Engineer: A lone lysine stands out among the greasy and acidic side chains at this site on Paenibacillus FlgN, our target. These are the sequences.

Target: MSVSEIVNVLNRIIECHQELRELGTRKREAILQNSIEELSAIVQKESKAVKEIQELDQRRVVKINEYMVTRCYKTNPFITVGELVKLVFKAEEKQQLMDCQERLLKEIRELKELNALNQQLVEQSLGFIDLSLDLLTATPEQDAIYANPTQQGQAKRKNAYFDTRA

Starting minibinder: SREKLIKSGKKLYKRLVKFYKKLEKEIEEAEEAGDEEKKKRDERKLRITYPLIPRVIYLLLALSN

The predicted pose of the binder on its target:
């Protein structure tokens, strides 16, 4: 009746988050280098790691509830590691769970921060492309043509076009 | 939000493809009219526009996981 199975699941979840952080760092470099092959490989590995985390999280809930049944506690499909820690009496087991919880929370926070930075990079990159398209569509086509004497009588170089392009 | 950004990227993709096709048509019309200056300008815009299309696709891929 130990927490070792629960600790094993938590450690695997932590490892998956560490892998996602490594992949997120590589993703940033792939975006900067415009490497489609590297990005595709990263996204594929991210999908596998995310799926594994989902499966491990279900296993965590199952293992916690199995532990609670053996100790005659009421089961709860939403029980947290923090709630489990309150129910564990052996100091060494309590400390193992607290260490896992602290490590997992740290990994979750760092991964969220990295994902936000990568999303900002994508947003900035799309914004540059959007600006480039705006400039290409706003550039007057007519300067050299209307210098020729055959004259389509178009408004030339009225900078009002650029003033309204926003 | 990530969902809003994906939507913006897809809209940008559609704008790029539409502009690319417009340039192709304008280049063909300029050639038929013998307007070499317009053809050259449109061809330059096409060379700038073309690589942006796969780049938007690539950036949208970076948002998927």
């Amino acid at each position: 009746m130990s927490v070792s199975e629960i600790v094993n699941v938590l450690n695997r979840i932590i490892e998956c988050h560490q892998e996602l952080r490594e992949l997120g760092t590589r993703k940033r470099e792939a975006i900067l280098q415009n490497s489609i092959e590297e990005l595709s490989a990263i996204v594929q590995k991210e999908s596998k790691a995310v799926k594994e985390i989902q499966e491990l999280d279900q296993r965590r809930v199952v293992k916690i509830n199995e532990y609670m049944v053996t100790r005659c506690y009421k089961t709860n499909p939403f029980i947290t590691v923090g709630e489990l820690v309150k129910l564990v009496f052996k100091a060494e087991e309590k400390q193992q769970l607290m260490d896992c919880q602290e490590r997992l929370l740290k990994e979750i926070r760092e991964l969220k921060e990295l994902n936000a930075l990568n999303q900002q990079l994508v947003e900035q990159s799309l914004g540059f492309i959007d600006l480039s398209l705006d400039l290409l569509t706003a550039t007057p086509e007519q300067d050299a043509i209307y210098a020729n004497p055959t004259q389509q009588g178009q408004a030339k170089r009225k900078n009002a076009y650029f003033d309204t392009r926003a | 939000s990530r969902e809003k950004l994906i939507k913006s990227g897809k809209k940008l993709y559609k704008r790029l493809v539409k502009f690319y096709k417009k340039l192709e048509k304008e280049i063909e019309e300029a050639e038929e009219a013998g307007d070499e200056e317009k053809k050259k300008r449109d061809e330059r815009k096409l060379r700038i526009t073309y690589p942006l299309i796969p780049r938007v696709i690539y950036l949208l891929l970076a948002l998927s996981n």

Analyst: That lysine is the target's Lys27, and the binder lays two helices across the helical surface beside it. The structures and binding effects here are all computed, so they are informed guesses rather than measurements.

Engineer: Take p.Ser8Arg with p.Glu37Lys, at binder positions with no steady target contact. Is this variant going to bind worse?

Analyst: No, about equally in the prediction. Arg8 forms salt bridges with target Glu123 and Asp130, while Lys37 stays unengaged. Exposed charge pairs may gain little over contact with water. The starting design stays.

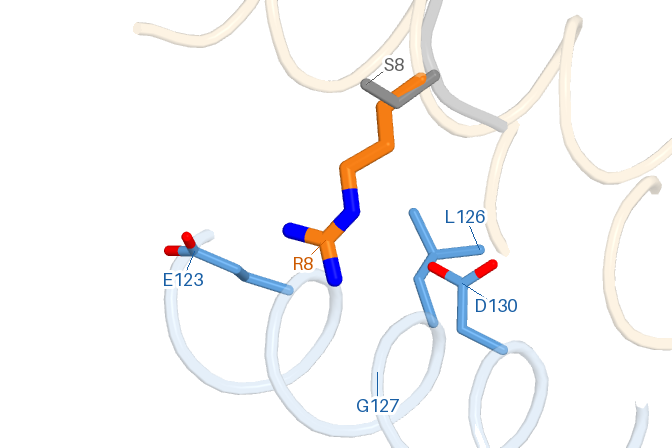
The p.Ser8Arg swap near target Glu123 and Asp130, with the old side chain gray, the new one orange and target residues blue. The close-ups each come from a single predicted structure, whose polar contacts are dashed; the description keeps to bonds found in a majority of the models.

Engineer: Binder Leu5 rests against target Glu123 and Leu126, and Lys45 against target Leu136 and Thr139. Tell me whether p.Leu5Ala with p.Lys45Gly binds better or worse.

Analyst: Worse, as modelled. Ala5 keeps only Glu123, and Gly45 has no lasting contact. Lost packing or glycine's loosening of the helix could be responsible.

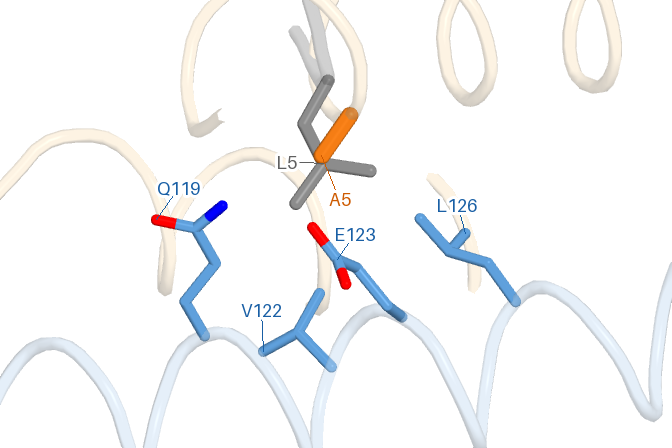
The p.Leu5Ala swap near target Glu123 and Leu126.

Engineer: What happens with p.Leu5Phe at that same spot, plus p.Asp35Gln in a binder loop with no stable contact?

Analyst: Predicted binding deteriorates. Phe5 also keeps Glu123 but loses Leu126, and Gln35 makes no contact. Leucine's shape may fit better, though neither swap is isolated.

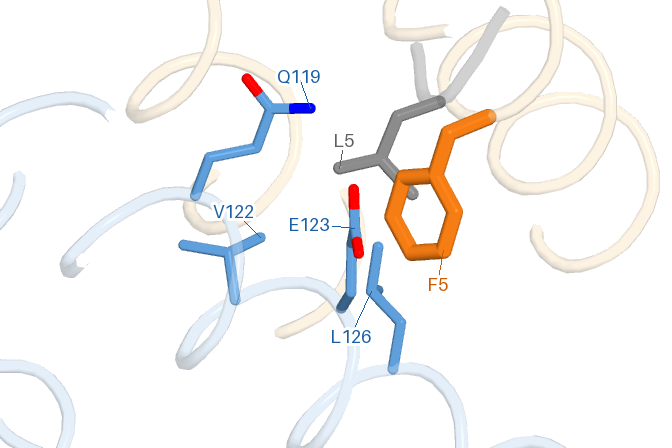
The p.Leu5Phe swap near target Glu123 and Leu126.

Engineer: Binder Glu26 has no steady partner, while Leu61 covers target Leu39, Ser40 and Val43. Is p.Glu26Arg with p.Leu61Met a stronger binder?

Analyst: No, it should bind about as well. Arg26 pairs with target Glu141, and Met61 retains only Ser40. A gain may offset a loss, or both may matter little.

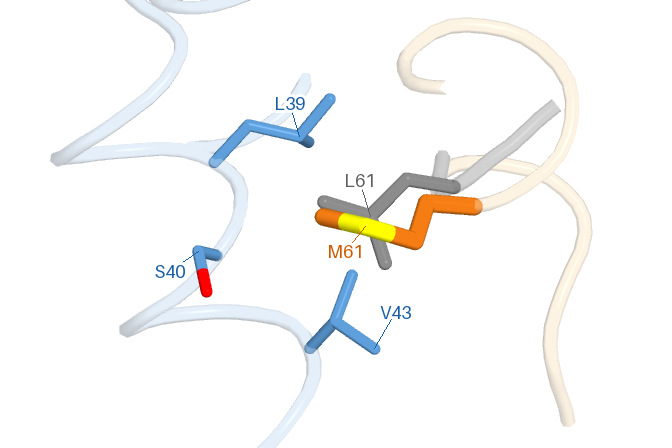
The p.Leu61Met swap near target Leu39, Ser40 and Val43.

Engineer: Binder Leu59 lies against target Val122, Ser125 and Leu126. Is p.Leu59Ser predicted to be the better binder?

Analyst: No, predicted worse. Ser59 reaches only Leu126, which binder Leu12 stops touching. A small polar side chain probably leaves this hydrophobic patch underfilled.

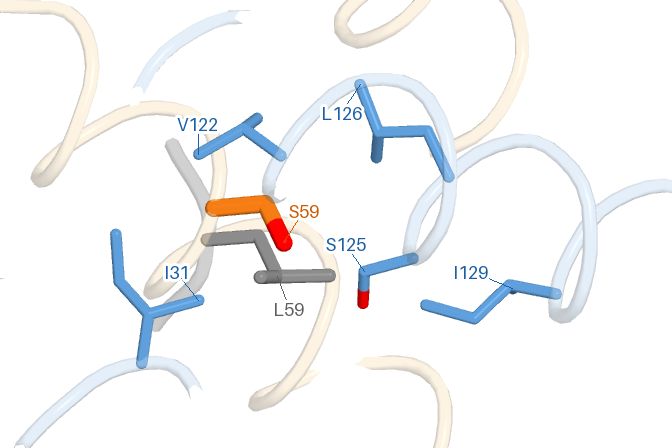
The p.Leu59Ser swap near target Val122, Ser125 and Leu126.

Engineer: Binder Arg15 forms salt bridges with target Asp130 and Asp134 and touches Leu133; Ser64 grazes target Lys27, Val43 and Glu46. State whether p.Arg15Lys with p.Ser64Lys is favourable.

Analyst: It looks neutral in the prediction. Lys15 keeps Asp130 and Leu133, and Lys64 leans on Val43. The bridge to Asp134 seems dispensable here.

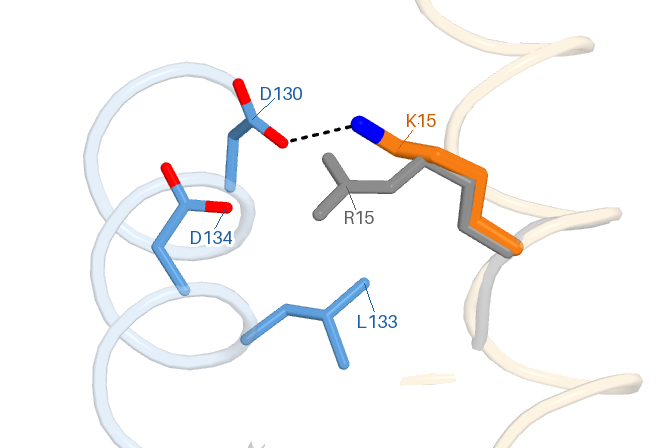
The p.Arg15Lys swap near target Asp130, Leu133 and Asp134.

Engineer: Binder Lys45 meets target Leu136 and Thr139, and Arg55 meets target Ile129. Is p.Lys45Ser with p.Arg55Gln going to bind worse?

Analyst: No, about equally, as computed. Ser45 only brushes Leu136, Gln55 only brushes target Asn34 and Ile129, and the binder shifts position. Neither long side chain appears essential.

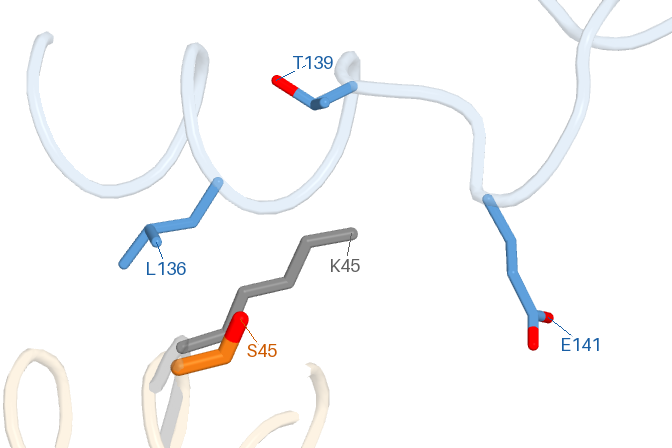
The p.Lys45Ser swap near target Leu136, Thr139 and Glu141.

Engineer: Tell me whether p.Glu37Lys alone, at that non-contacting binder position, is better or worse.

Analyst: Neither; predicted binding is about equal. Lys37 finds no partner either, so the charge reversal probably goes unfelt. The starting design remains the best design so far.

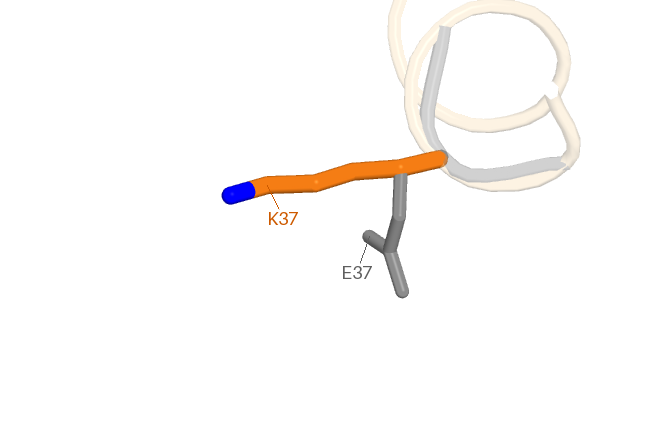
The p.Glu37Lys swap, with the old binder laid onto the new pose and no target residue close enough to draw.

Engineer: Binder Lys18 has no steady contact. Tyr58 hydrogen-bonds to the backbone of target Ala30, Ile31 and Ser35, and nestles among Ile31, Asn34, Ser35, Ile36 and Leu39. What happens with p.Lys18Ala plus p.Tyr58Ala?

Analyst: Predicted binding improves, and both swaps carry forward. Ala18 touches nothing, and Ala58 just skims Asn34, Ile36 and Leu39. Binder Ile57 gains Ile36, while Ala62 loses Leu39. The contacts don't explain the gain. Tyrosine may have fitted awkwardly, or Ala18 may steady its helix.

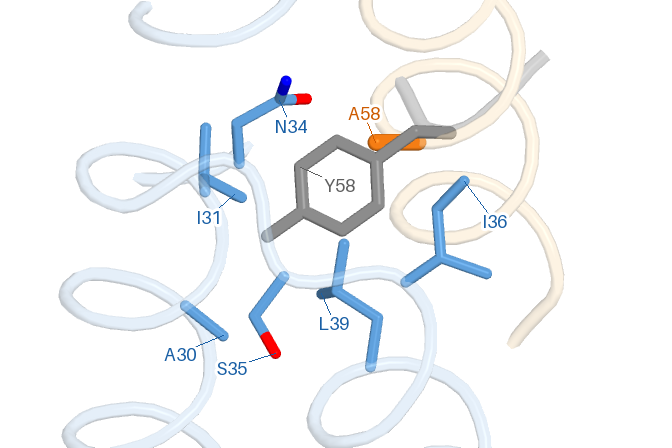
The p.Tyr58Ala swap near target Ala30, Ile31, Asn34, Ser35, Ile36 and Leu39.

Engineer: In that design, binder Leu16 touches target Leu133, and Arg41 grazes target Glu141. Is p.Leu16Phe with p.Arg41Val stronger?

Analyst: No, it's predicted to be far weaker. Phe16 adds target Ile129 and Val41 meets target Asp143, but binder Lys45, Arg55 and Val56 lose Leu136, Ile129 and Leu126, respectively. The ring may wedge the second helix away, though Val41 could contribute.

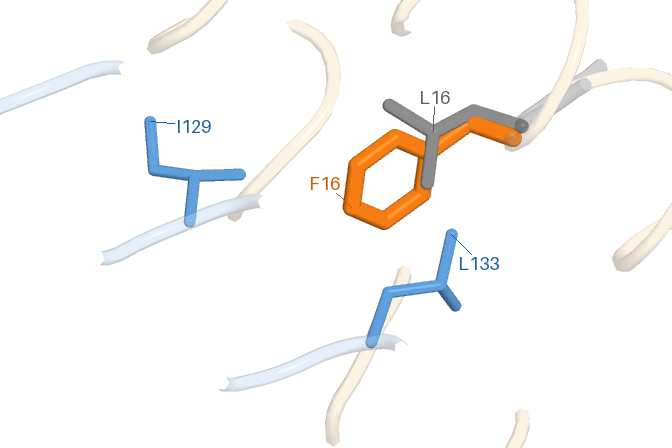
The p.Leu16Phe swap near target Ile129 and Leu133.

Engineer: Binder Leu5 now touches target Gln119 and Glu123, while Leu12 covers target Leu126, Ile129 and Asp130. Is p.Leu5Val with p.Leu12Arg predicted to be better?

Analyst: No, predicted far worse. Val5 keeps the same partners. Arg12 forms a salt bridge with Asp130 but leaves Leu126 and Ile129; binder Arg15 loses Asp130, and Leu52 loses Ile129. A charge replacing hydrophobic packing is the likelier cause, though it isn't isolated.

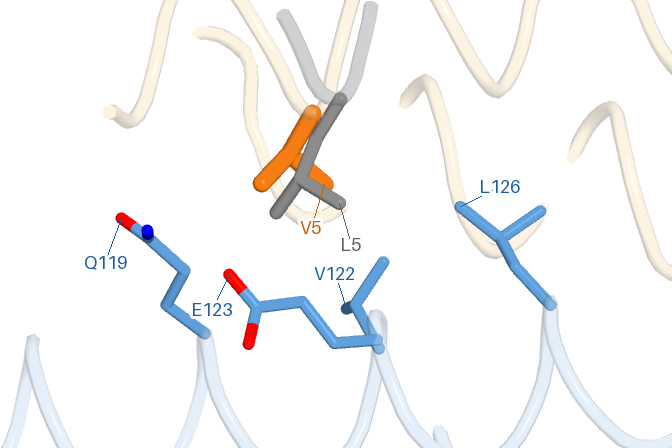
The p.Leu5Val swap near target Gln119, Val122, Glu123 and Leu126.

Engineer: Binder Ala58 only skims target Asn34, Ile36 and Leu39. State whether p.Ala58Leu is favourable.

Analyst: Favourable, by prediction, and it joins the best design so far. Leu58 fits against target Ile31, Asn34, Ser35, Ile36 and Leu39. Binder Leu16 gains Ile129 and Ala62 regains Leu39, though a few other contacts lapse. Leucine plausibly fills the hollow better than alanine, without tyrosine's bulk or a hydroxyl to satisfy.

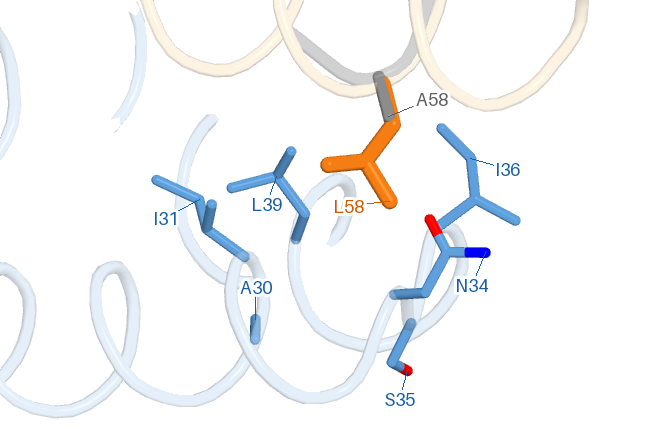
The p.Ala58Leu swap near target Ile31, Asn34, Ser35, Ile36 and Leu39.

Engineer: Binder Lys45 now lies along target Leu136 and Thr139, hydrogen-bonding to the latter's backbone. Is p.Lys45Tyr going to bind worse?

Analyst: No, about equally in the model. Tyr45 keeps only Leu136, so the Thr139 bond seems to count for little.

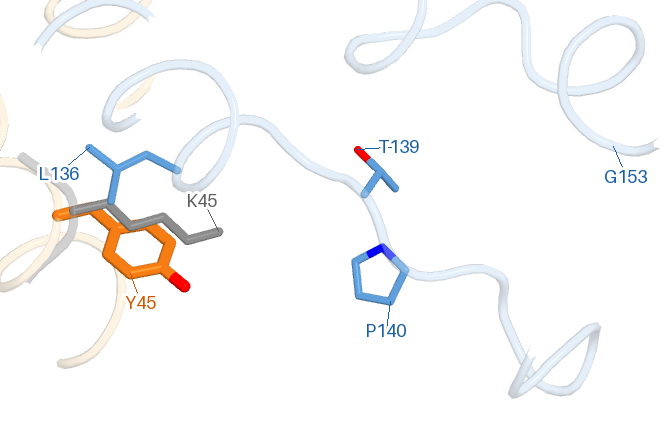
The p.Lys45Tyr swap near target Leu136 and Thr139.

Engineer: Binder Phe19 covers target Leu133, Leu136 and Thr137. Tell me whether p.Phe19Tyr is better or worse.

Analyst: Neither; expected binding is about equal. Tyr19 keeps those contacts and hydrogen-bonds to Leu136's backbone, which may merely replace a bond to water.

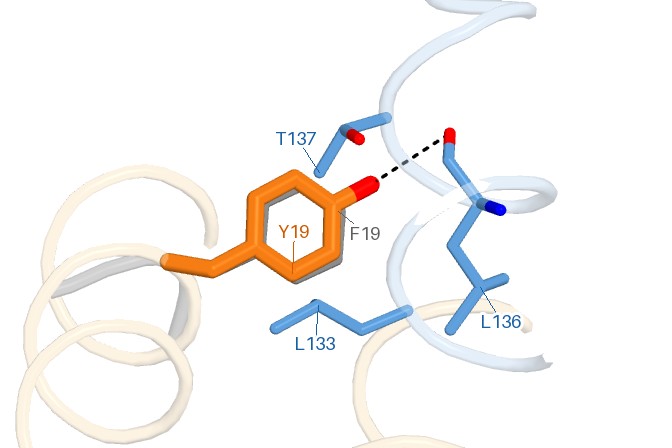
The p.Phe19Tyr swap near target Leu133, Leu136 and Thr137.

Engineer: Binder Ala62 sits against target Ile31 and Leu39, its backbone hydrogen-bonded to Lys27. What happens with p.Ala62Met?

Analyst: Predicted binding deteriorates sharply. Met62 touches target Lys27, Ile31, Leu39, Asn118 and Val122, but the backbone bond is gone. Despite the added contacts, the longer side chain probably keeps the helix from seating closely.

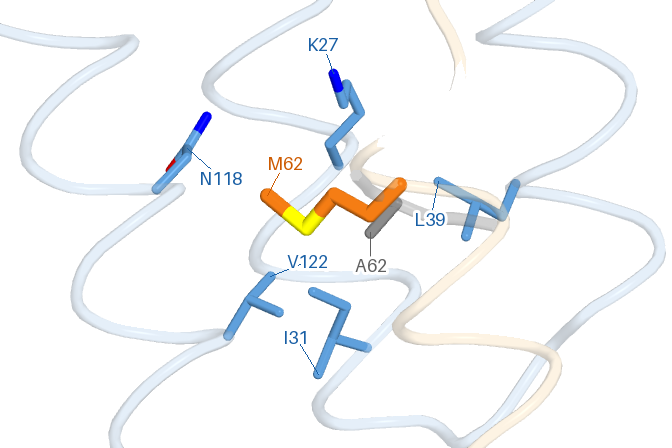
The p.Ala62Met swap near target Lys27, Ile31, Leu39, Asn118 and Val122.

Engineer: Binder Leu59 still meets target Val122, Ser125 and Leu126. Is p.Leu59Trp stronger?

Analyst: No, far weaker, as computed. Trp59 loses Ser125, and binder Leu16 and Arg55 both lose target Ile129. With serine apparently too small and tryptophan too large, this patch seems to need a medium hydrophobic side chain.

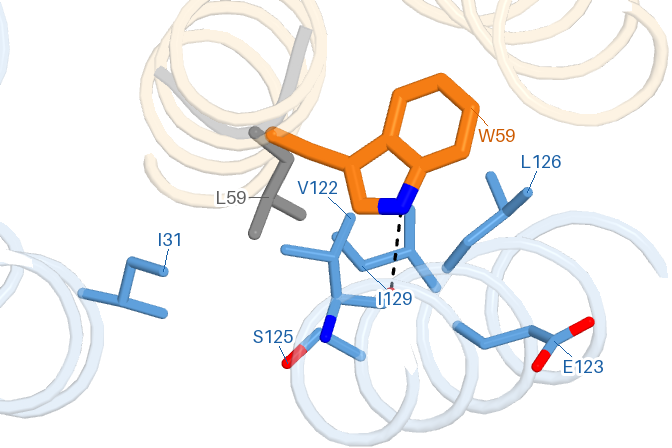
The p.Leu59Trp swap near target Val122, Ser125, Leu126 and Ile129.

Engineer: Next, p.Lys45Gln with p.Ala62Leu. The binder's lysine contacts target Leu136 and Thr139, and its alanine target Lys27, Ile31 and Leu39. Is this predicted to be better?

Analyst: No, predicted far worse. Gln45 only grazes its partners. Leu62 keeps Ile31 and Leu39 without the Lys27 bond, and binder Leu58 loses target Ile31 and Asn34. Crowding at 62 is the likely cause, given the methionine result and the tolerance of serine and tyrosine at 45.

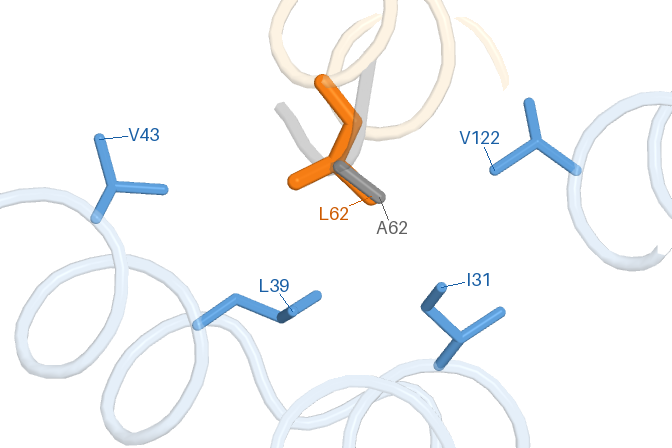
The p.Ala62Leu swap near target Ile31, Leu39, Val43 and Val122.

Engineer: Binder Arg15 pairs with target Asp130 and Asp134, and both it and Phe19 touch Leu133; Phe19 also covers Leu136 and Thr137. State whether p.Arg15Gln with p.Phe19Asn is favourable.

Analyst: It looks neutral, as modelled. Gln15 and Asn19 each keep only Leu133. The contacts don't explain why losing so much costs so little, but this end of the interface seems forgiving.

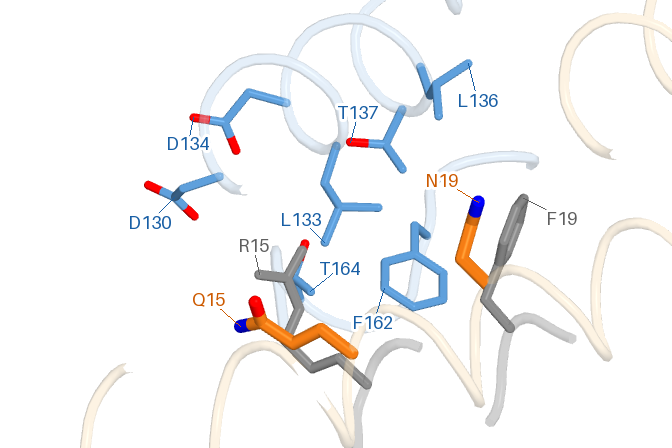
The p.Arg15Gln and p.Phe19Asn swaps near target Asp130, Leu133, Asp134, Leu136 and Thr137.

Engineer: Binder Leu58 fills the hollow among target Ile31, Asn34, Ser35, Ile36 and Leu39. Is p.Leu58Asn going to bind worse?

Analyst: Yes, worse in the prediction. Asn58 hydrogen-bonds to Asn34 and touches Ile36, but gives up the rest. Though similar in size to leucine, a polar amide probably suits these greasy walls less well.

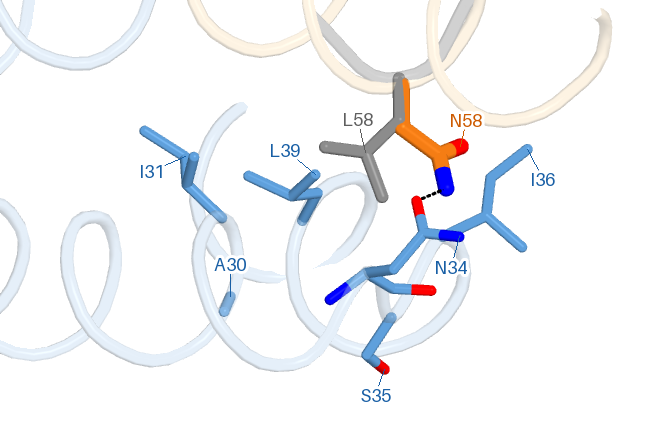
The p.Leu58Asn swap near target Ile31, Asn34, Ile36 and Leu39.

Engineer: Which design is best overall?

Analyst: The one carrying p.Lys18Ala and p.Tyr58Leu. It is predicted to bind far better than the start, with a confidently modelled interface.

Final minibinder: SREKLIKSGKKLYKRLVAFYKKLEKEIEEAEEAGDEEKKKRDERKLRITYPLIPRVILLLLALSN

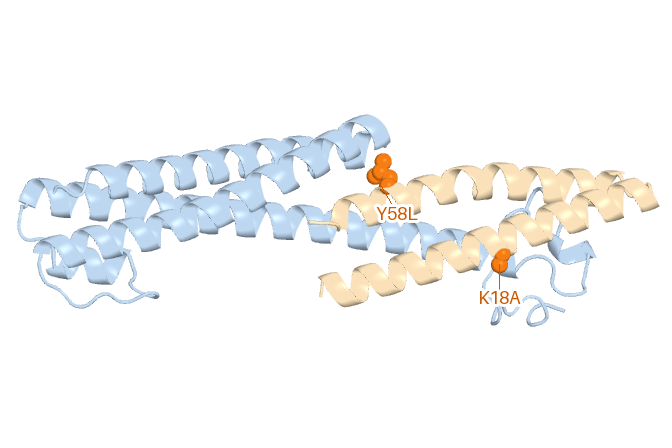
The final complex, with the target pale blue, the binder pale orange and side chains that differ from the start as orange spheres.

Engineer: What does this target want from a binder?

Analyst: The predictions favor closely fitted hydrophobic side chains on the binder's second helix: leucine at 58 among target Ile31, Ile36 and Leu39, leucine at 59 against Val122 and Leu126, and a small alanine at 62, whose backbone can reach Lys27. They also favor keeping binder Leu5, Leu12 and Leu16 along the target helix from Glu123 to Leu133, though that evidence comes from paired swaps.

Binder positions 15, 19, 37 and 45 look more tolerant, and extra salt bridges or hydrogen bonds bring no clear predicted gain. The changes to avoid are added bulk at 59 or 62, small polar residues at 58 or 59, and probably a charge at 12 or a ring at 16.